The target was DNA-directed RNA polymerase subunit Rpo4, from a Thermoproteota archaeon.

Target sequence: MNFLSLEKASPEKKPLTLAEVRALIHERWAKDQSLLARDQKRLFEYLAKFVKVKDADACRKAVEQLIEEIGLSEEDAVMIVNMMPRNKDELRPILFRSYPLLDAKSYDRILEILKSLEEGEER

Starting minibinder: SAIAVIRQLTYYVAWGPQESLERGVSPEIKKLILKALRLALIQKENGSFTKEEMKEAKEILKMLKEIKKEMQ

A model of the two together, with the target as the first chain:
Amino acid sequence: MNFLSLEKASPEKKPLTLAEVRALIHERWAKDQSLLARDQKRLFEYLAKFVKVKDADACRKAVEQLIEEIGLSEEDAVMIVNMMPRNKDELRPILFRSYPLLDAKSYDRILEILKSLEEGEER
Amino acid sequence: SAIAVIRQLTYYVAWGPQESLERGVSPEIKKLILKALRLALIQKENGSFTKEEMKEAKEILKMLKEIKKEMQ
């Protein structure tokens, strides 16, 4: 019996928020000597600037809200949280192709969810 | 398009670390992720890519895509 993977529905890779990715890199890559120390430092610096919300639980909750309230797929909800669009002009190009019938109310609600997530980080 | 490039860069920044947990750590993947992240930051700060940044982003994405194929 092959024990390396027991899940019957061994999933496609679950999409991760960047907050989760940052935690993985801090835990796993910081101890790894395969990168030069300078490259490690730059990676952490870039992640700190790029990842707007570092609370992984809060980010995952925002993903769940986007799925439940708006009807986004998990992959798309995670991408929205990872890109953190600030307004409809930034949001529309991410969603237009997959969700051409989303109304303005849905766009407003998505932006509210993201704003609440970002404001929670600031506190 | 520029949005398609940024979306893909963001995808691979998330994909690389997750994949390395399952298959070990590759310095090549780590360096490509570092470069992808830098370019995503540049676009986020500047609102656009220069021609050279766009070319570099596409080359990085091509290399990451081939690595992902090889790992499947």

Every structure and every effect on binding described here came from computation rather than experiment.

## Mutant 1

We began with two binder mutations, Y11H and L41G. Y11, on helix 1, only grazed the target's M79, while L41, on helix 2, lay against its Y46, K49 and F50. With this pair, predicted affinity fell sharply, and no reliable bound arrangement emerged. Glycine probably cost both packing and helix stability, though the histidine may have shared the blame.

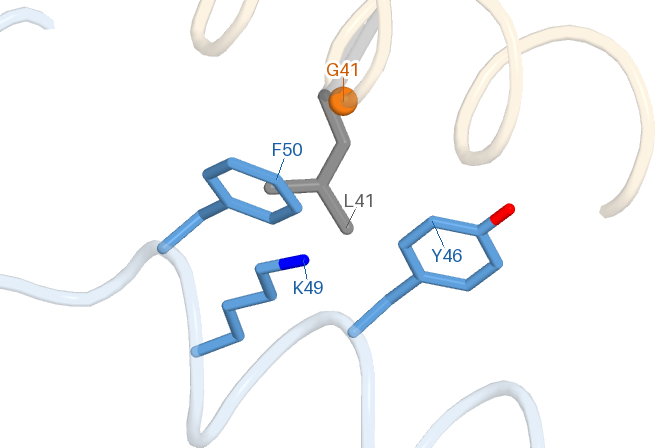
L41G, with the old side chain in gray, the new residue in orange, and target residues Y46, K49 and F50 in blue. The close-ups each come from a single predicted structure, whose polar contacts are dashed; the text follows the consensus of the predictions, so the two can differ.

## Mutant 2

Back on the starting design, I6A shortened a helix 1 residue that rested on the target's M83. The verdict: likely a far better binder, and it became the running best. A6 hardly reached M83, but the binder's I3 gained target E90, and its T10 gained target F50. Less bulk may have let the helix settle closer.

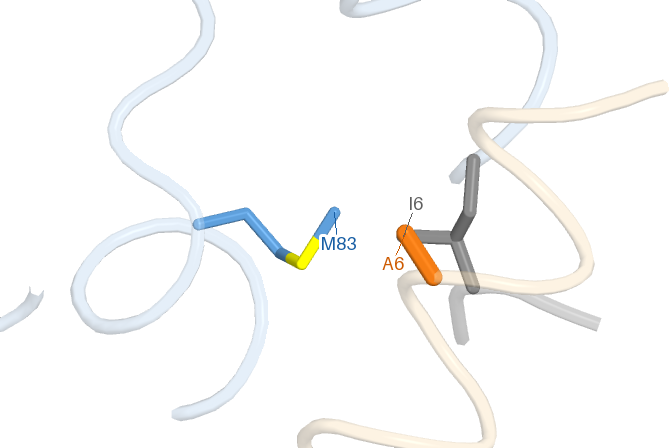
I6A beside target M83.

## Mutant 3

Next came R7L, L34Q and L41D. R7 had a salt bridge to target D76 and touched M79 and M83, while the two leucines together covered target D39, R42, L43, Y46, K49 and F50. The combination seemed to hurt modelled binding badly, leaving no dependable complex. Putting polar groups on that largely hydrophobic surface was one plausible cause.

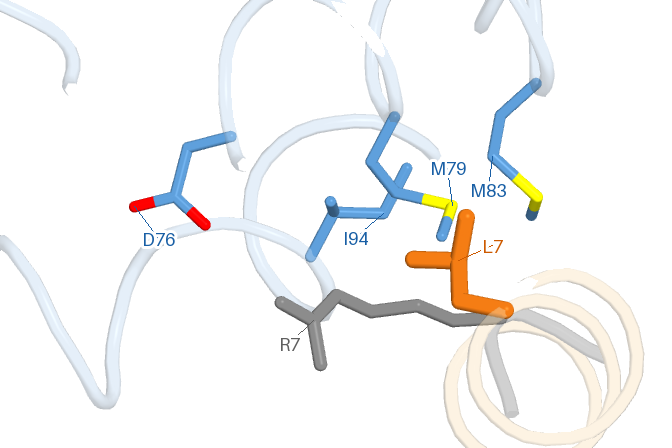
R7L, laid onto the earlier design's pose, with target D76, M79, M83 and I94.

## Mutant 4

Then we had R7A, S20L and K30F. R7 bridged to target D76, and S20 hydrogen-bonded to target W29. K30, on helix 2, touched the target's W29 and L35 and made polar bonds to its D32 and S34. The thing to know about this trio is that it strengthened the predicted interaction, so all three were carried forward.

The binder shifted. A7 sat against target M79, M83 and I94, L20 against W29, and F30 against D39, Q40 and L43. Nonpolar packing may have repaid the lost polar bonds, but we could not credit any one mutation.

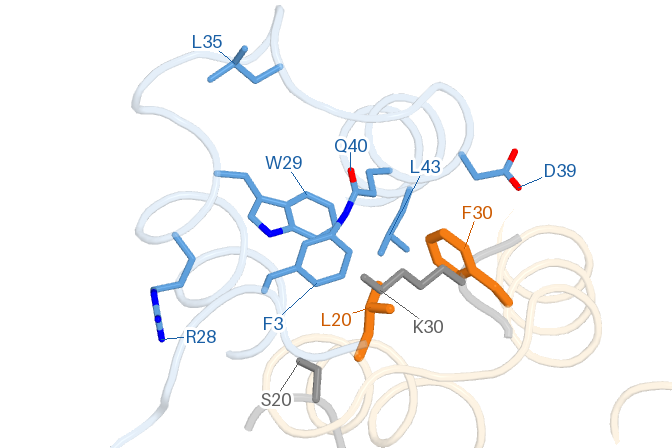
K30F and S20L among target residues including W29, L35, D39, Q40 and L43.

## Mutant 5

Q18A trimmed a helix 1 glutamine that lay on the target's P11 and L16. As a result, predicted affinity was neither gained nor lost, and the running best stood. A18 just brushed L16, which the binder's A14 now contacted, so the glutamine looked dispensable.

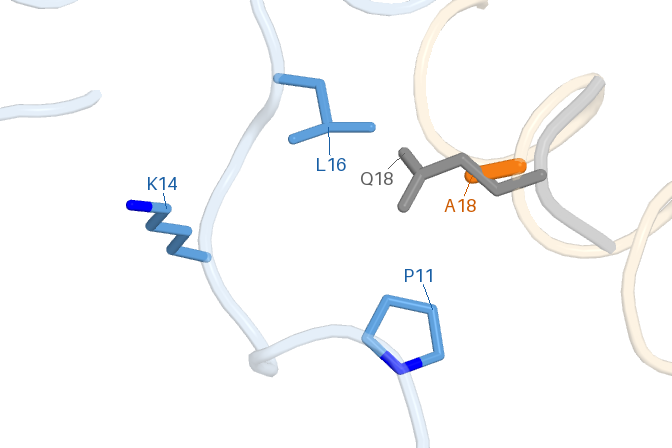
Q18A with target P11, K14 and L16.

## Mutant 6

T10P replaced a threonine that touched target L18 and F50 and hydrogen-bonded to N82. It was a large loss for computed binding, and the binder could no longer be placed with confidence. Remember that proline lacks both the hydroxyl and the backbone NH, so it probably distorted helix 1 as well as removing that bond.

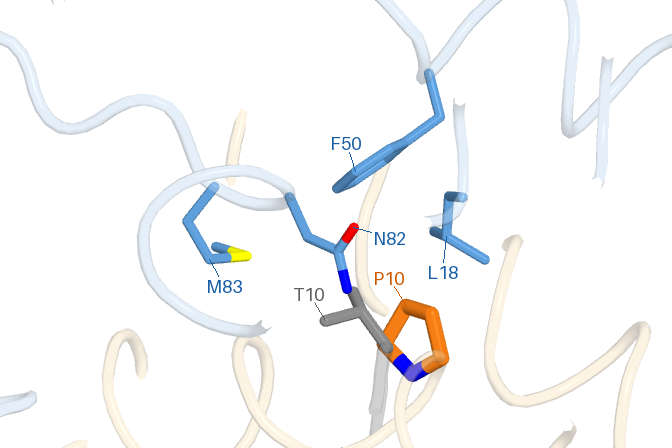
T10P, superimposed on the earlier design's pose, with target L18, F50, N82 and M83.

## Mutant 7

A7R came with K44R. A7 nestled against target M79, M83 and I94, while K44, on helix 2, touched target F50 and bonded to the backbone of M83. With two arginines, expected affinity dropped steeply.

R7 kept alanine's neighbors without recovering its old salt bridge. R44 bonded to the target backbone at F50, N82 and M83, but approached the positively charged K52. Repulsion there, or crowding at position 7, could have outweighed those bonds.

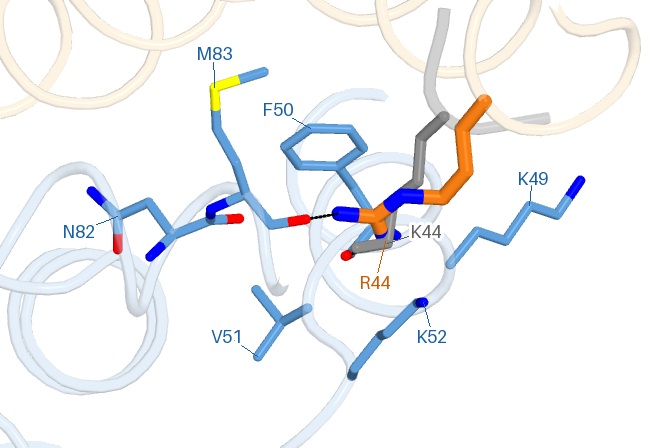
K44R with target residues including F50, K52, N82 and M83.

## Mutant 8

This mutant combined E22D, R23L and L34F. E22 and R23 had no lasting partners, whereas L34 lay across target D39, R42, L43 and Y46. The verdict: likely a poorer binder than the running best.

F34 kept only R42 and Y46. The backbone of D22 bonded to target R28, which L23 grazed. Losing target L43 may have mattered, as may the binder's L37 slipping off Y46.

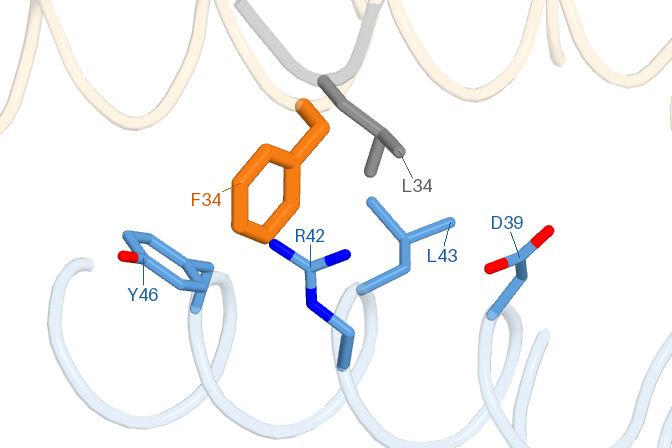
L34F facing target D39, R42, L43 and Y46.

## Mutant 9

I3K and K31E altered one residue on each helix. I3 leaned on target E90, P93 and I94, and K31 skimmed target D39. In the prediction, the pair seemed to hurt binding greatly. K3 lost P93 and formed no salt bridge with E90, while E31 scarcely reached target R42. That patch probably preferred a hydrophobic residue at position 3, though the charge reversal could also have contributed.

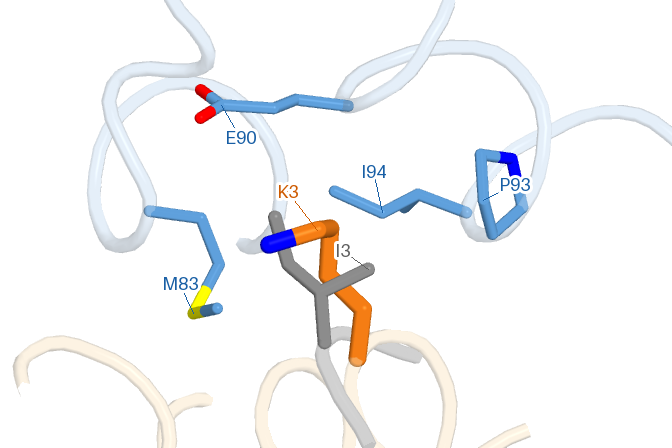
I3K with target M83, E90, P93 and I94.

## Mutant 10

Here we had A6W, E22V and K44L. A6 met target M83, E22 had no regular contact, and K44 held target F50 and the M83 backbone. The point to take away is that this set greatly weakened the modelled interaction. No convincing complex formed. Since shrinking position 6 had helped, the bulky tryptophan was the natural suspect.

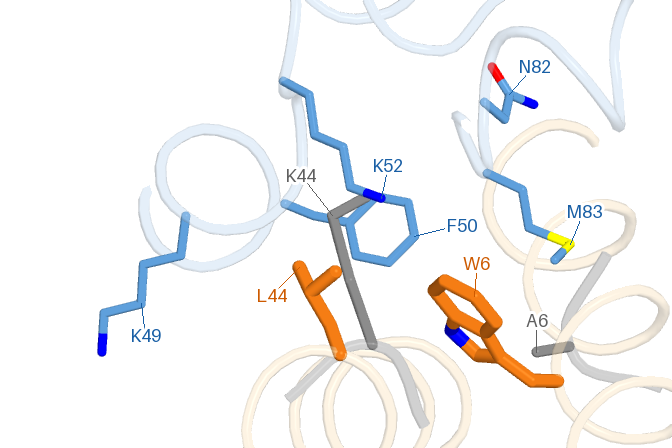
K44L and A6W with target K49, F50, K52, N82 and M83.

## Mutant 11

A14L and F30Y both added size. A14 lightly touched target L16, L18 and V21, and F30 rested on target D39, Q40 and L43. As a result of the pair, much predicted affinity was lost.

Yet L14 packed against target P15, L16 and V21, and Y30 kept its neighbors and added a bond to the Q40 backbone. The binder's P17 did lose target I25, but the contacts did not really explain so large a fall.

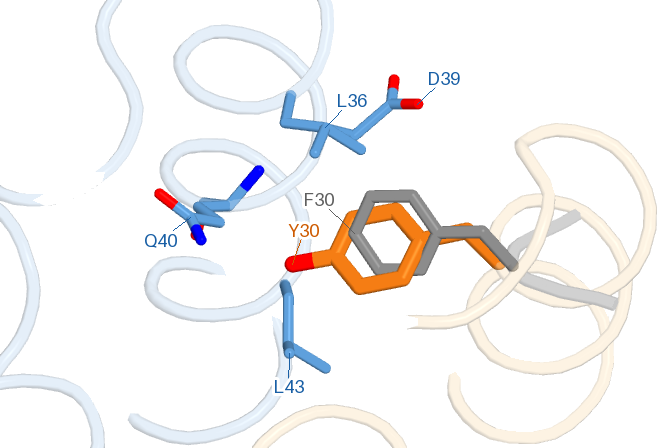
F30Y with target L36, D39, Q40 and L43.

## Mutant 12

Now consider P17N with L34Y. P17, within helix 1, touched target V21, I25 and L43, and L34 touched target D39, R42, L43 and Y46. This pair was a gain for predicted binding, and it became the running best.

N17 kept V21 and I25, and Y34 kept L43 and Y46. The binder's V13 and I33 picked up target L18 and L43, respectively, and its L21 backbone bonded to target R28. Removing proline may have relaxed the helix, and tyrosine retained L43 where phenylalanine had not, but neither mutation was tested alone.

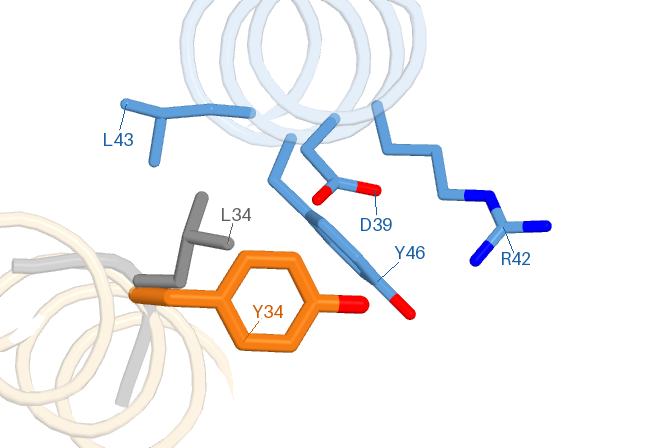
L34Y facing target D39, R42, L43 and Y46.

## Mutant 13

N17M, Q18I and L37M followed. On the target, N17 touched V21 and I25, Q18 touched L16, and L37 touched Y46, L47 and F50. With these three, computed affinity stayed about where it was, and they were not kept. M17 added target L43 and L47, I18 added V21, and M37 added L43. Evidently, touching more residues was not enough.

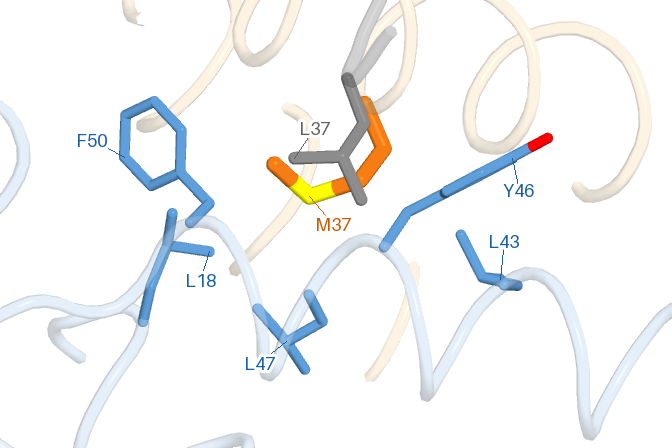
L37M with target L18, L43, Y46, L47 and F50.

## Mutant 14

Q8W, A14V and L21Y all enlarged helix 1 residues. Q8 met target M79, A14 skimmed target L16, T17, L18 and V21, and L21 lay on target L24, I25 and R28. The verdict: likely a much poorer binder than the running best.

W8 stayed on M79, V14 pressed against alanine's former neighbors, and Y21 hydrogen-bonded to R28 but lost I25. Both mutants that enlarged position 14 had fared badly, suggesting limited room there, although both carried other mutations.

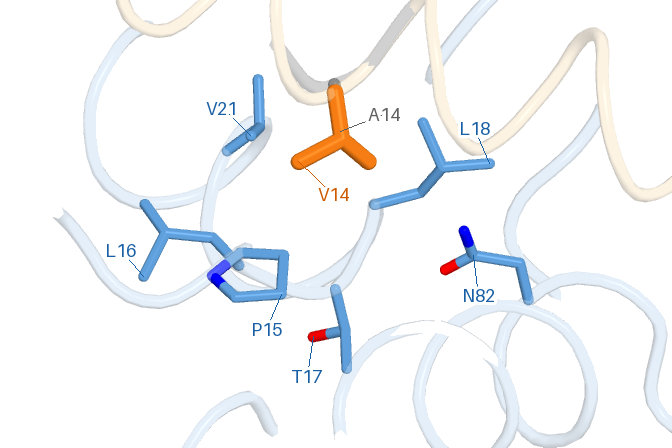
A14V with target residues including L16, T17, L18 and V21.

## Mutant 15

Y11K was paired with Q43V. By now Y11 lay against target P15, E75 and M79, while Q43, on helix 2, only brushed target M83. Together they seemed to hurt predicted binding. K11 made a salt bridge to E75 but gave up P15 and M79, and V43 found no stable partner. The charge pair probably could not replace the ring's packing.

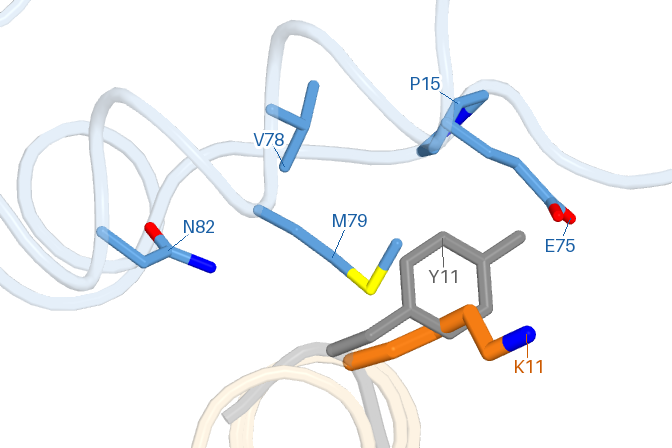
Y11K with target P15, E75, V78, M79 and N82.

## Mutant 16

Y11N changed only that tyrosine, with its contacts to target P15, E75 and M79. The thing to know here is that it weakened the computed interaction. N11 reached only M79, and the binder's I3 lost target M83. This supported the idea that the broad ring usefully spanned the site.

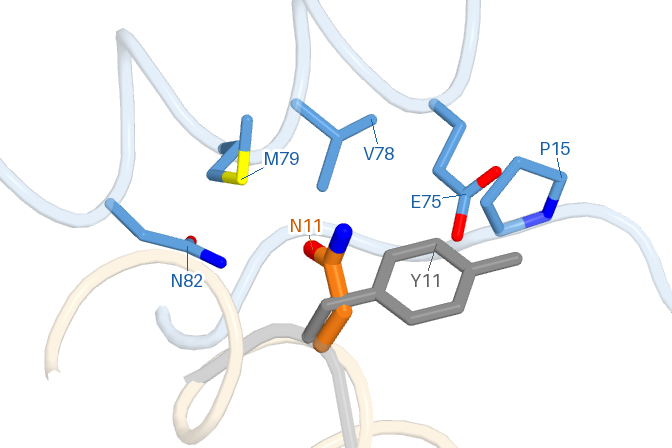
Y11N with target P15, E75, V78, M79 and N82.

## Mutant 17

Then came Q18K and F30I. Q18 touched target L16, and F30 covered target D39, Q40 and L43. As a result, expected affinity was essentially neither gained nor lost, and the running best remained. K18 kept L16, I30 kept only D39, and the binder's L20 took up Q40, perhaps compensating. An aromatic ring at position 30 did not appear essential.

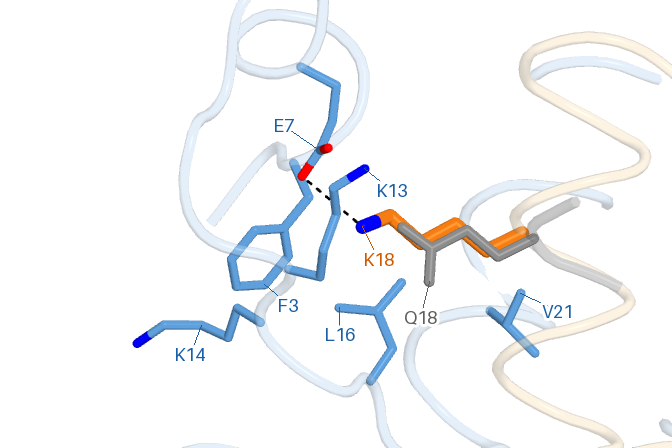
Q18K with target residues including K13, K14, L16 and V21.

## Mutant 18

T10R, Q18L and L21Y arrived together. On the target, T10 engaged L18, F50 and N82, Q18 touched L16, and L21 met L24, I25 and R28. The set was a heavy loss for modelled binding.

R10 added target M83 and bonded to the N82 backbone, the new leucine kept L16, and Y21 traded target L24 for L36. The binder's I3, V13 and N17 each lost packing, so arginine, tyrosine or both may have wedged helix 1 out of place.

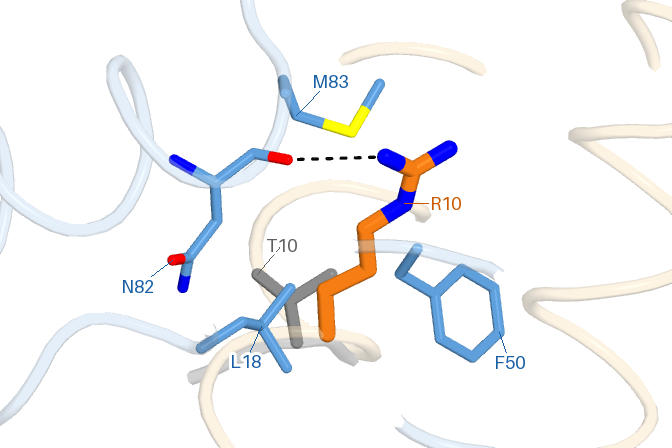
T10R with target L18, F50, N82 and M83.

## Mutant 19

L21I reshaped the leucine lying on target L24, I25 and R28. With isoleucine, predicted affinity stayed roughly where it was, and the running best was retained. I21 packed only against I25, while its backbone still bonded to R28. A similarly sized aliphatic residue apparently sufficed.

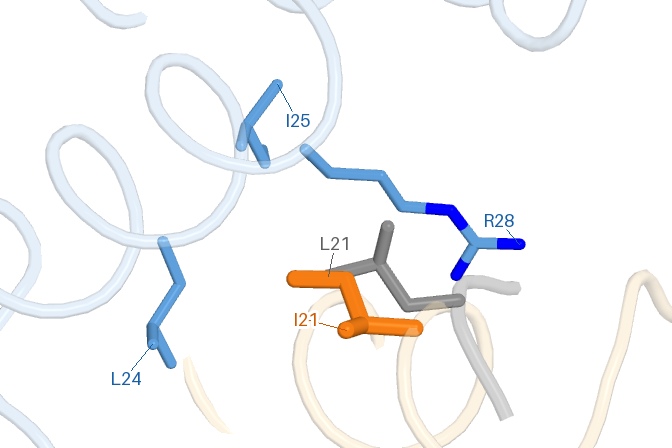
L21I with target L24, I25 and R28.

## What the target favored

The best design overall was mutant 12, which carried I6A, R7A, P17N, S20L, K30F and L34Y and was predicted to bind far better than the start.

Its sequence: SAIAVAAQLTYYVAWGNQELLERGVSPEIFKLIYKALRLALIQKENGSFTKEEMKEAKEILKMLKEIKKEMQ

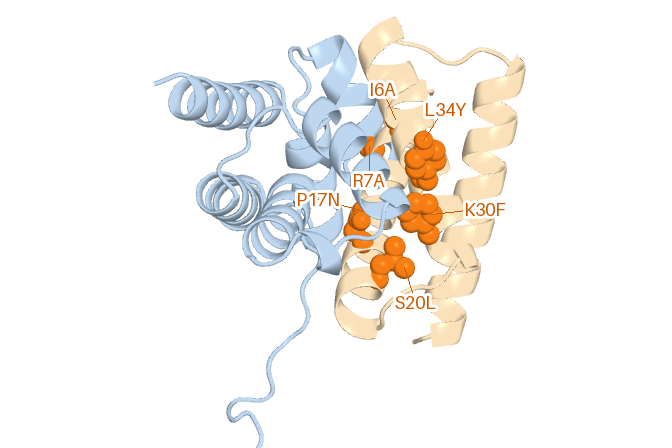
The whole final complex, with the target in pale blue, the binder in pale orange, and side chains that differ from the start as orange spheres.

So what did the predictions favor? On binder helix 1, they favored a hydrophobic I3 against target P93 and I94, and small residues at positions 6 and 7 beside target M83. Alanine at 6 had the cleanest evidence, because it was tested alone. Further along, they favored T10 bonding to target N82, a broad ring at 11, and probably a small residue at 14. Position 17 accepted asparagine or methionine, 18 was tolerant, and 21 took leucine or isoleucine.

On helix 2, they favored a largely hydrophobic face, with the binder's F30, I33, Y34, L37, A40 and L41 covering the target helix that bears L43, Y46, L47 and F50. The binder's K44 finished that strip by bonding to the target backbone.

The things to avoid, going by the predictions, were proline at 10 and asparagine at 11. Less certainly, because these mutations came in groups, the same went for bulk at 6, 7, 10 or 14, lysine at 3 or 11, tyrosine at 21, glycine or aspartate at 41, and arginine at 44 near target K52. Overall, the modelled interface rewarded a close, mostly nonpolar fit more reliably than added hydrogen bonds or salt bridges.